# Fitting a nanobody to an SMI1/KNR4 family protein

This site asks a binder to cover hydrophobic side chains set among many carboxylates, which are costly to strip of water. The target is an SMI1/KNR4 family protein from Neisseriaceae, possibly a single domain of it. All structures and binding outcomes here are computed, and none comes from an experiment.

Target sequence: MDLIERIRRFFAENEIGETAGTPDTPQDVADIGQMLNLRPNPLYQKIISEFGPCYLGLELYARHRPDDGVIIQTQWFRQAAQDAGLSGYEHFLAIADNGSGDKILLGADSNELFLFAHDSGEILPLAQEYGCAGTLDGLIGEYLEEEENRNGKEDKDAQAV

Starting nanobody: QVQLQESGGGLVQAGGSLRLSCAASGRTDDIKSMGWFRQAPGKEREFVAAVILKAGSTYNADSVKGRFTISRDNAKNTVSLQMNSLKPEDTAVYYCAASRSRFFSEKYFDYWGQGTQVTVSS

Predicted complex (target, then binder):
Amino acid sequence: MDLIERIRRFFAENEIGETAGTPDTPQDVADIGQMLNLRPNPLYQKIISEFGPCYLGLELYARHRPDDGVIIQTQWFRQAAQDAGLSGYEHFLAIADNGSGDKILLGADSNELFLFAHDSGEILPLAQEYGCAGTLDGLIGEYLEEEENRNGKEDKDAQAV
Amino acid sequence: QVQLQESGGGLVQAGGSLRLSCAASGRTDDIKSMGWFRQAPGKEREFVAAVILKAGSTYNADSVKGRFTISRDNAKNTVSLQMNSLKPEDTAVYYCAASRSRFFSEKYFDYWGQGTQVTVSS
């Protein structure tokens, strides 16, 4: 099953808890690339175009939400990276926050995720920092599988009664 | 169904140290991170520190950076928080929390302890 189809099915079937946000418009998506002078990752573009800001194992920034949206969060990241003396960072979007002040970064040419560690000013592979597959599709797939297994187990327990 | 039990709280003078421990029991095989949150009277609960269990990577809130150290103890499902250079502002109920996520916003933590009081006197 295609990952976008899995996400669509998940949100359609999830009556409690996480739901899709309001989809970003074509202009919203175009603004991201134009205002940041970069090419956004294709999978990320598909997700925000259909589902907007949403939680899929990480809370994704979309054009305007949450936290003023991906453009503002990427501009913050760029300023912090410049202050840390980094180079070669301009192609990254900051698509999420890890909850401790670090940014989750994604470029266009692969689904590999990176962590901007704000304390040290380093960009690190997420796979290494988190001990996981470390890709956008991998993290989303892991989350969906875990939620499907939990829902299936709960349904079987209820039916057994 | 994971149960979390905190220990090690108490009263300490400013500048002192405390070590909190948290033991997880039950069905822990899906837990990817454990951490500590704290809540002072009249304030919202805030993130303190977390560890990614598989990788061992640790993360601290800016307010405790350089003073608090989270670590995994010898048991896989036990974490500790070493709190040094304590200040009156650190006075709070400290909660151990466990998550099936590697992300540290409060809403991603599925399991919570009852809390342990830490009081730092001036």
């Amino acid at each position: 099953m295609d990952l976008i189809e899995r996400i669509r099915r998940f949100f359609a079937e999830n009556e409690i808890g996480e739901t899709a946000g309001t989809p970003d418009t074509p202009q919203d998506v175009a603004d991201i690339g134009q205002m940041l002078n970069l090419r956004p990752n294709p999978l990320y573009q598909k997700i925000i175009s259909e589902f907007g800001p949403c939680y899929l194992g990480l809370e994704l920034y979309a054009r305007h939400r949450p936290d003023d949206g991906v453009i503002i969060q990427t501009q913050w990241f760029r300023q912090a990276a410049q202050d840390a003396g980094l180079s070669g960072y301009e192609h990254f979007l900051a698509i999420a926050d890890n909850g401790s002040g670090d940014k989750i970064l994604l470029g266009a040419d692969s689904n590999e995720l990176f962590l901007f560690a704000h304390d040290s000013g380093e960009i690190l592979p997420l796979a290494q920092e988190y001990g996981c597959a470390g890709t956008l599709d991998g993290l989303i797939g892991e989350y969906l599988e875990e939620e499907e297994n939990r829902n299936g187990k709960e349904d079987k327990d209820a039916q057994a009664v | 169904q994971v149960q979390l039990q905190e220990s090690g709280g108490g009263l300490v003078q400013a500048g002192g140290s405390l070590r909190l421990s948290c033991a997880a029991s039950g069905r822990t095989d899906d837990i990817k991170s454990m951490g500590w949150f704290r809540q002072a009277p009249g304030k919202e609960r805030e993130f303190v520190a977390a560890v990614i269990l598989k990788a061992g990577s640790t993360y601290n809130a800016d307010s405790v950076k350089g003073r608090f150290t989270i670590s995994r103890d010898n048991a896989k499902n036990t974490v500790s928080l070493q709190m040094n250079s304590l200040k009156p502002e650190d006075t709070a109920v400290y909660y151990c929390a466990a998550s099936r996520s590697r992300f540290f916003s409060e809403k991603y933590f599925d399991y919570w302890g009852q809390g342990t009081q830490v009081t730092v006197s001036s």

Numbering is sequential along each chain, without an antibody scheme. Each round is compared with the parent, the best design so far.

## CDR side chains around target Gly131 and Arg150

Round 1 puts histidine in place of Lys54 in CDR2 and leucine in place of Arg100 in CDR3, and is predicted to bind more weakly. Lys54 hydrogen-bonds to the backbone of target Gly131, whereas histidine only rests against that residue. Leucine keeps contact with target Arg150 and removes a pairing of like charges, but any relief is apparently outweighed.

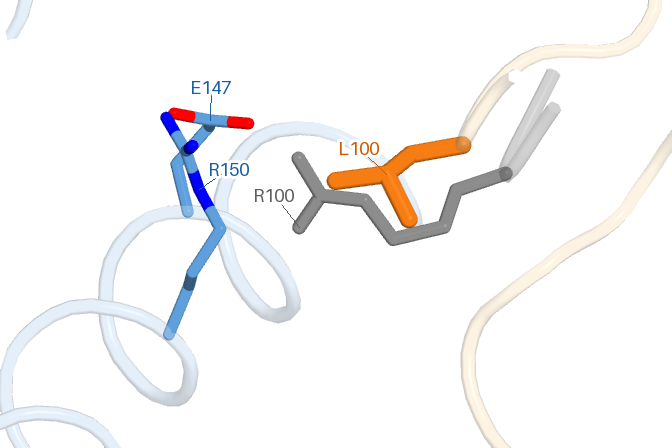
Leucine in place of Arg100 near target Glu147 and Arg150, with the old side chain gray, the new one orange and the target blue. The close-ups each come from a single predicted structure, whose polar contacts are dashed; the text follows the consensus of the predictions, so the two can differ.

Round 2, threonine in place of Ser105 in CDR3, leaves predicted binding about the same. Both side chains merely graze target Gly99, so the extra methyl seems to have little to do. Binder Arg102 loses a hydrogen bond to the backbone of target Tyr130, and the parent stays.

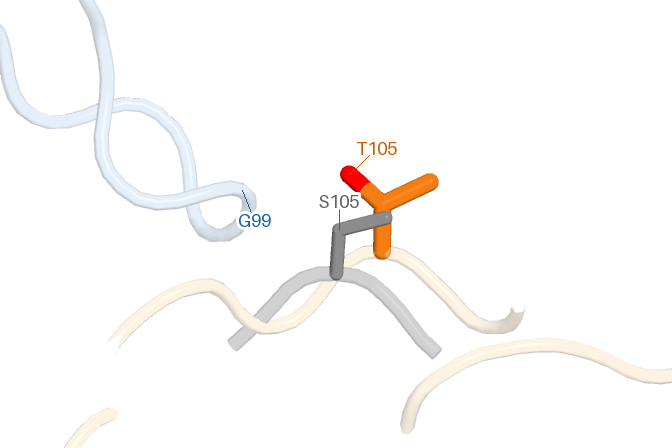
Threonine in place of Ser105 beside target Gly99.

In round 3, tyrosine in place of Lys32 in CDR1 and glycine in place of Lys54 are expected to reduce affinity sharply. Tyrosine trades a salt bridge with target Glu146 for a hydrogen bond and packing, while glycine gives up the bond to target Gly131. Binder Arg102 also loses its salt bridge with target Glu142, so several losses may contribute.

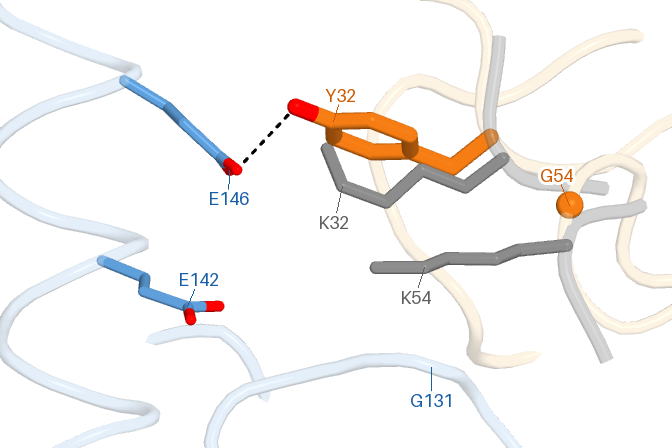
Tyrosine in place of Lys32 and glycine in place of Lys54, with target Gly131, Glu142 and Glu146.

Round 4 combines alanine in place of Ser57 in CDR2 with leucine in place of Arg100, and the predicted effect is strongly negative. Alanine lacks the hydroxyl that bonds to the backbone of target Glu129, and leucine now hardly reaches target Arg150. Both Leu100 designs also remove a CDR2 hydrogen bond, so leucine's own effect is unresolved.

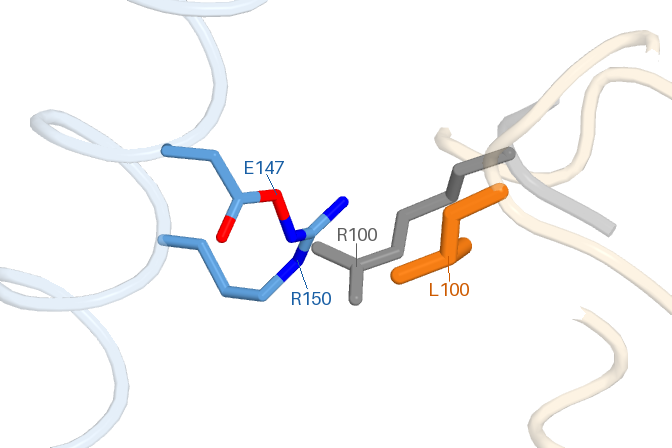
Leucine in place of Arg100, with target Glu147 and Arg150.

## CDR2 packing and binder position 105

With glutamine in place of Tyr59 in CDR2 and aspartate in place of Ser105, round 5 is expected to give a weaker binder. Tyr59 lies against target Leu115 and Tyr130 and hydrogen-bonds to Glu129, while glutamine contacts target Ser100 instead. Aspartate only skims target Asn98 and Gly99. Lost aromatic packing is a plausible cost, as is negative charge near an acidic surface.

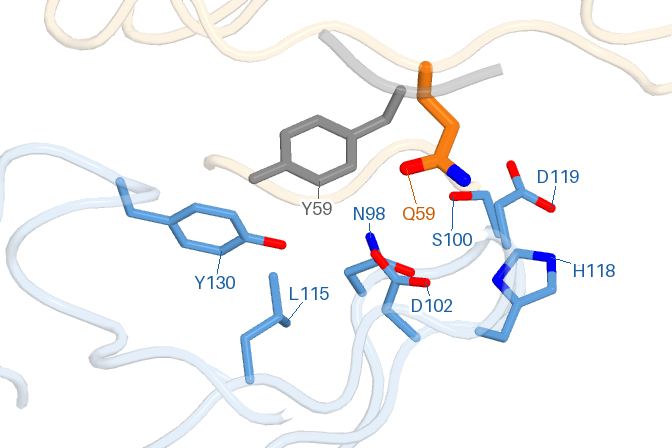
Glutamine in place of Tyr59, with target residues including Ser100, Leu115 and Tyr130.

Round 6 introduces arginine in place of Ile52 in CDR2 and arginine in place of Ser105, and is predicted to bind much more weakly. In the parent, Ile52 sits against target Tyr130, where a long charged chain may fit poorly. The mutant cannot be placed reliably on the target, so its contacts offer no explanation.

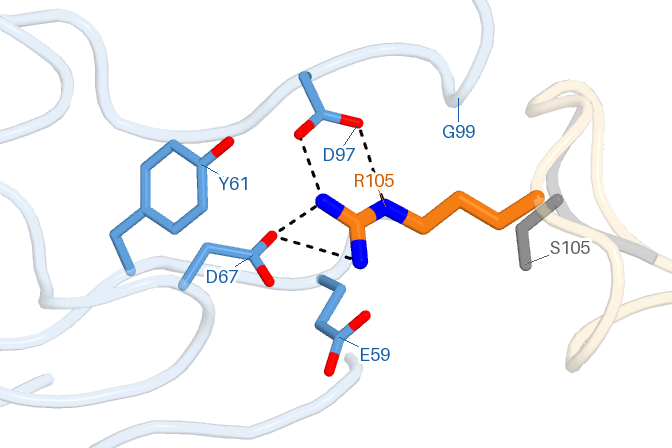
Arginine in place of Ser105, with target residues including Glu59, Asp67 and Asp97.

Round 7 pairs methionine in place of Tyr59 with arginine in place of Ser105, and predicted affinity falls steeply. Arginine forms salt bridges with target Glu59, Asp67 and Asp97, but methionine loses the ring's contacts with target Leu115, Glu129 and Tyr130. As in round 5, binder Arg102 loses a backbone hydrogen bond and binder Phe104 leaves target Gly99. These losses may outweigh the new charge pairs.

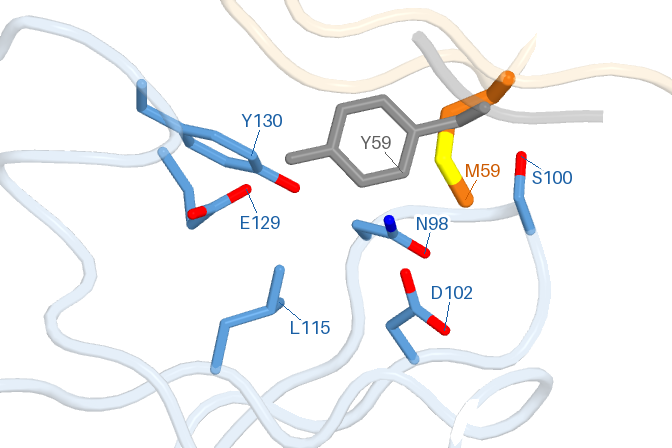
Methionine in place of Tyr59, with target residues including Leu115, Glu129 and Tyr130.

## CDR1 and target Glu146

Round 8 tests glutamate in place of Lys32 alone, and is expected to give a far weaker binder. The salt bridge with target Glu146 becomes a close approach of two negative charges. With only one mutation involved, this is good evidence that charge matters here.

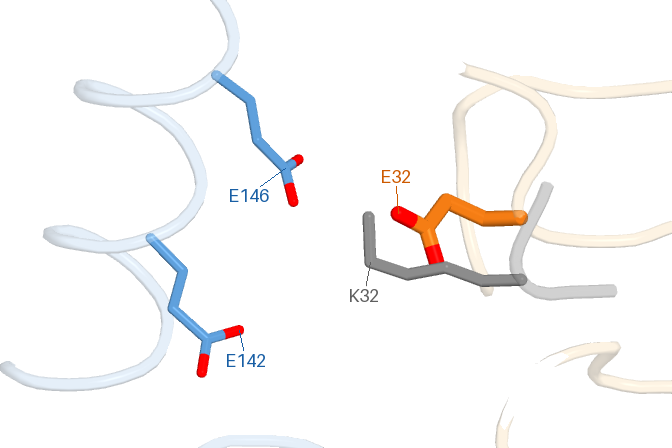
Glutamate in place of Lys32 near target Glu142 and Glu146.

## Around target Tyr55 and Tyr130

For round 9, isoleucine in place of Ser101 in CDR3, the predicted effect is negative. Serine only brushes target Tyr55 and Gly57, while isoleucine packs against Tyr55. Elsewhere, binder Arg27 pairs with target Asp157 and binder Asp30 approaches the like-charged target Glu146. These mixed changes do not clearly explain the result.

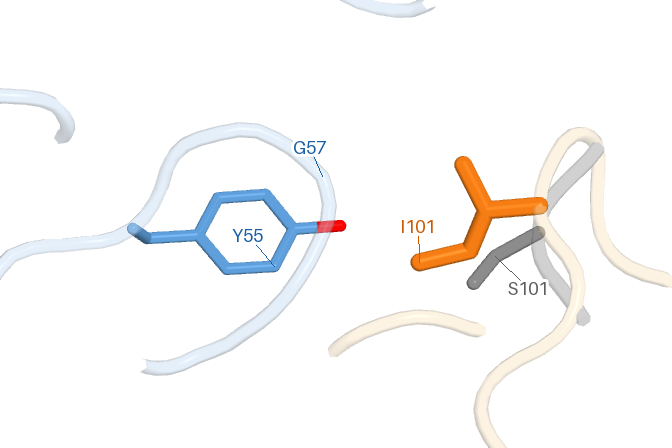
Isoleucine in place of Ser101 beside target Tyr55 and Gly57.

Round 10 brings valine in place of Ala55 in CDR2 and arginine in place of Lys107 in CDR3, and is predicted to bind more tightly. Valine keeps alanine's contact with target Tyr130 and offers more nonpolar surface. Lysine pairs only with target Glu59, whereas arginine's broad guanidinium group reaches Glu18 too. Either could be responsible, and both enter the new parent.

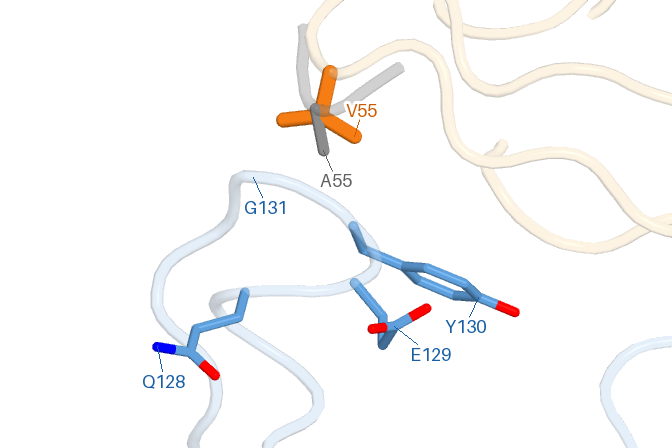
Valine in place of Ala55, with target Gln128, Glu129, Tyr130 and Gly131.

In round 11, aspartate in place of Tyr108 in CDR3 is expected to enhance affinity. Tyrosine packs against target Tyr55 and hydrogen-bonds to target Glu59. Aspartate retains the packing and bonds to Tyr55 itself, while binder Arg107 also settles against that ring. The smaller side chain may make room for its neighbour, and it is carried forward.

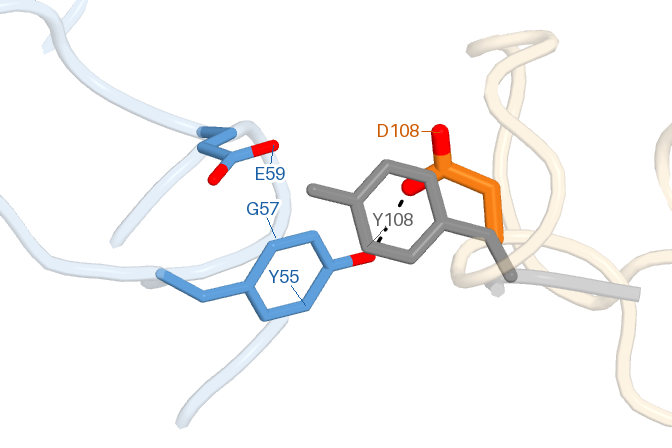
Aspartate in place of Tyr108, with target Tyr55, Gly57 and Glu59.

## The hydrophobic pocket under CDR3

Round 12 uses leucine in place of Val55 and valine in place of Phe103 in CDR3, with a strongly negative predicted effect. The parent's Phe103 nestles among target Leu58, Asn98, Ile104, Tyr130 and Leu139. Valine is probably too short to fill this pocket, though leucine might also crowd target Tyr130. No dependable bound model emerges to settle it.

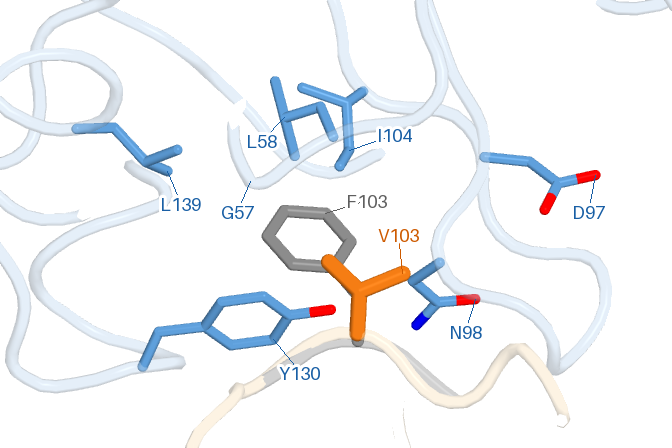
Valine in place of Phe103, with target residues including Leu58, Ile104, Tyr130 and Leu139.

Round 13, with lysine in place of Val55 and histidine in place of Phe103, is predicted to bind far more weakly. Again the binding geometry is uncertain. Both mutations put polar groups where the parent has nonpolar contacts with target Tyr130, which may incur a desolvation cost. Neither is tested alone.

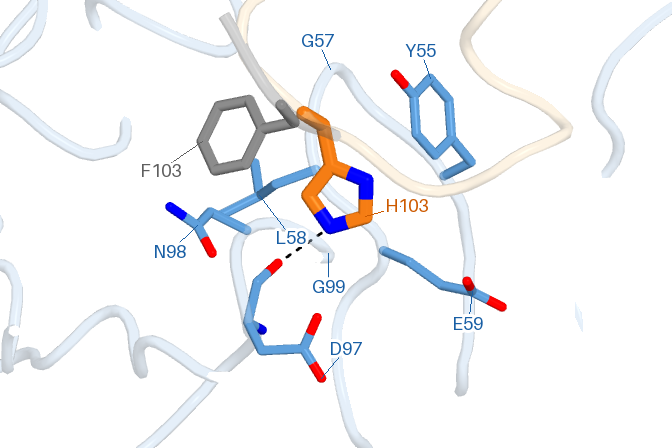
Histidine in place of Phe103, with target residues including Leu58, Asp97 and Asn98.

## The acidic patches flanking CDR3

In round 14, valine in place of Ile52 and phenylalanine in place of Arg107 are expected to reduce affinity greatly. Valine still touches target Tyr130, with one carbon fewer. Phenylalanine lies against target Tyr55 and Glu59 but cannot keep the salt bridge to Glu18. Lost charge pairing may contribute, along with contacts dropped by binder Arg102 and Phe104.

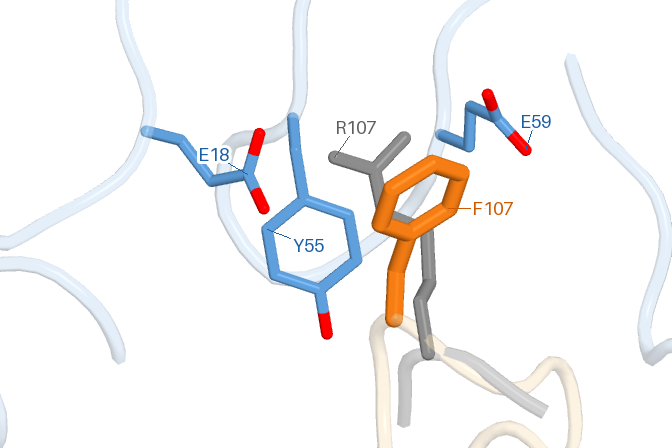
Phenylalanine in place of Arg107, with target Glu18, Tyr55 and Glu59.

Round 15 puts tyrosine in place of Arg102 and arginine in place of Ser105, both in CDR3, and is expected to give a stronger binder. Tyrosine gives up arginine's hydrogen bonds with target Tyr130 and turns the Glu142 salt bridge into a hydrogen bond. In return, its packing extends from target Tyr130 and Cys132 to Leu139 and Glu142, and binder Lys32 picks up the charge pairing with Glu142.

Where serine made little contact, Arg105 bridges target Glu59, Asp67 and Asp97. It does so in round 7 too, which suggests that the accompanying mutation matters greatly. Both mutations are kept, with no way to divide the credit.

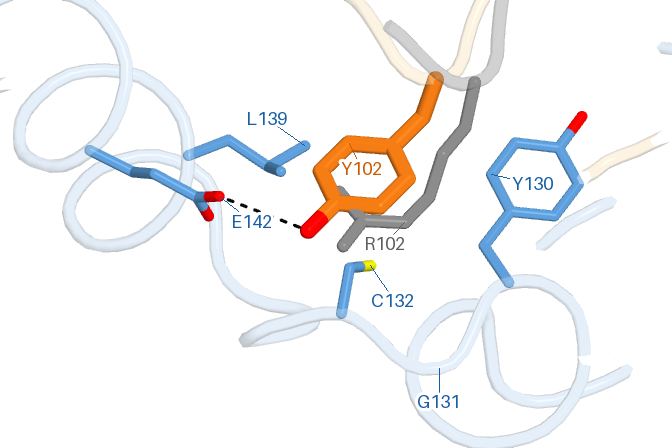
Tyrosine in place of Arg102, with target Tyr130, Gly131, Cys132, Leu139 and Glu142.

## The whole interface

The round 15 design is the best overall and is predicted to bind much more tightly than the start. It carries Val55, Tyr102, Arg105, Arg107 and Asp108.

Final sequence: QVQLQESGGGLVQAGGSLRLSCAASGRTDDIKSMGWFRQAPGKEREFVAAVILKVGSTYNADSVKGRFTISRDNAKNTVSLQMNSLKPEDTAVYYCAASRSYFFRERDFDYWGQGTQVTVSS

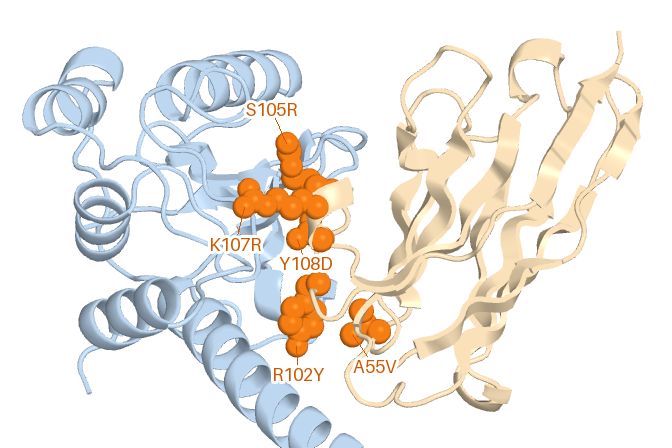
The final complex, with the target pale blue, the binder pale orange and side chains that differ from the start as orange spheres.

The predictions favor a nonpolar and aromatic cluster around target Tyr130, built from binder Ile52, Val55, Tyr59, Tyr102 and Phe103. Around it they favor positive side chains: Lys32 for target Glu142 and Glu146, Arg105 for target Glu59, Asp67 and Asp97, and Arg107 for target Glu18 and Glu59. Binder Lys54, Ser57 and Phe104 add hydrogen bonds to the target backbone, and Asp108 adds one to target Tyr55.

Single mutations argue against glutamate at binder position 32 and isoleucine at 101. Paired mutations suggest, less directly, avoiding smaller or more polar residues in the central cluster, loss of the CDR2 hydrogen bonds to the target backbone, and removal of the charge at 100 or 107. Extra salt bridges are best sought with the central packing left intact.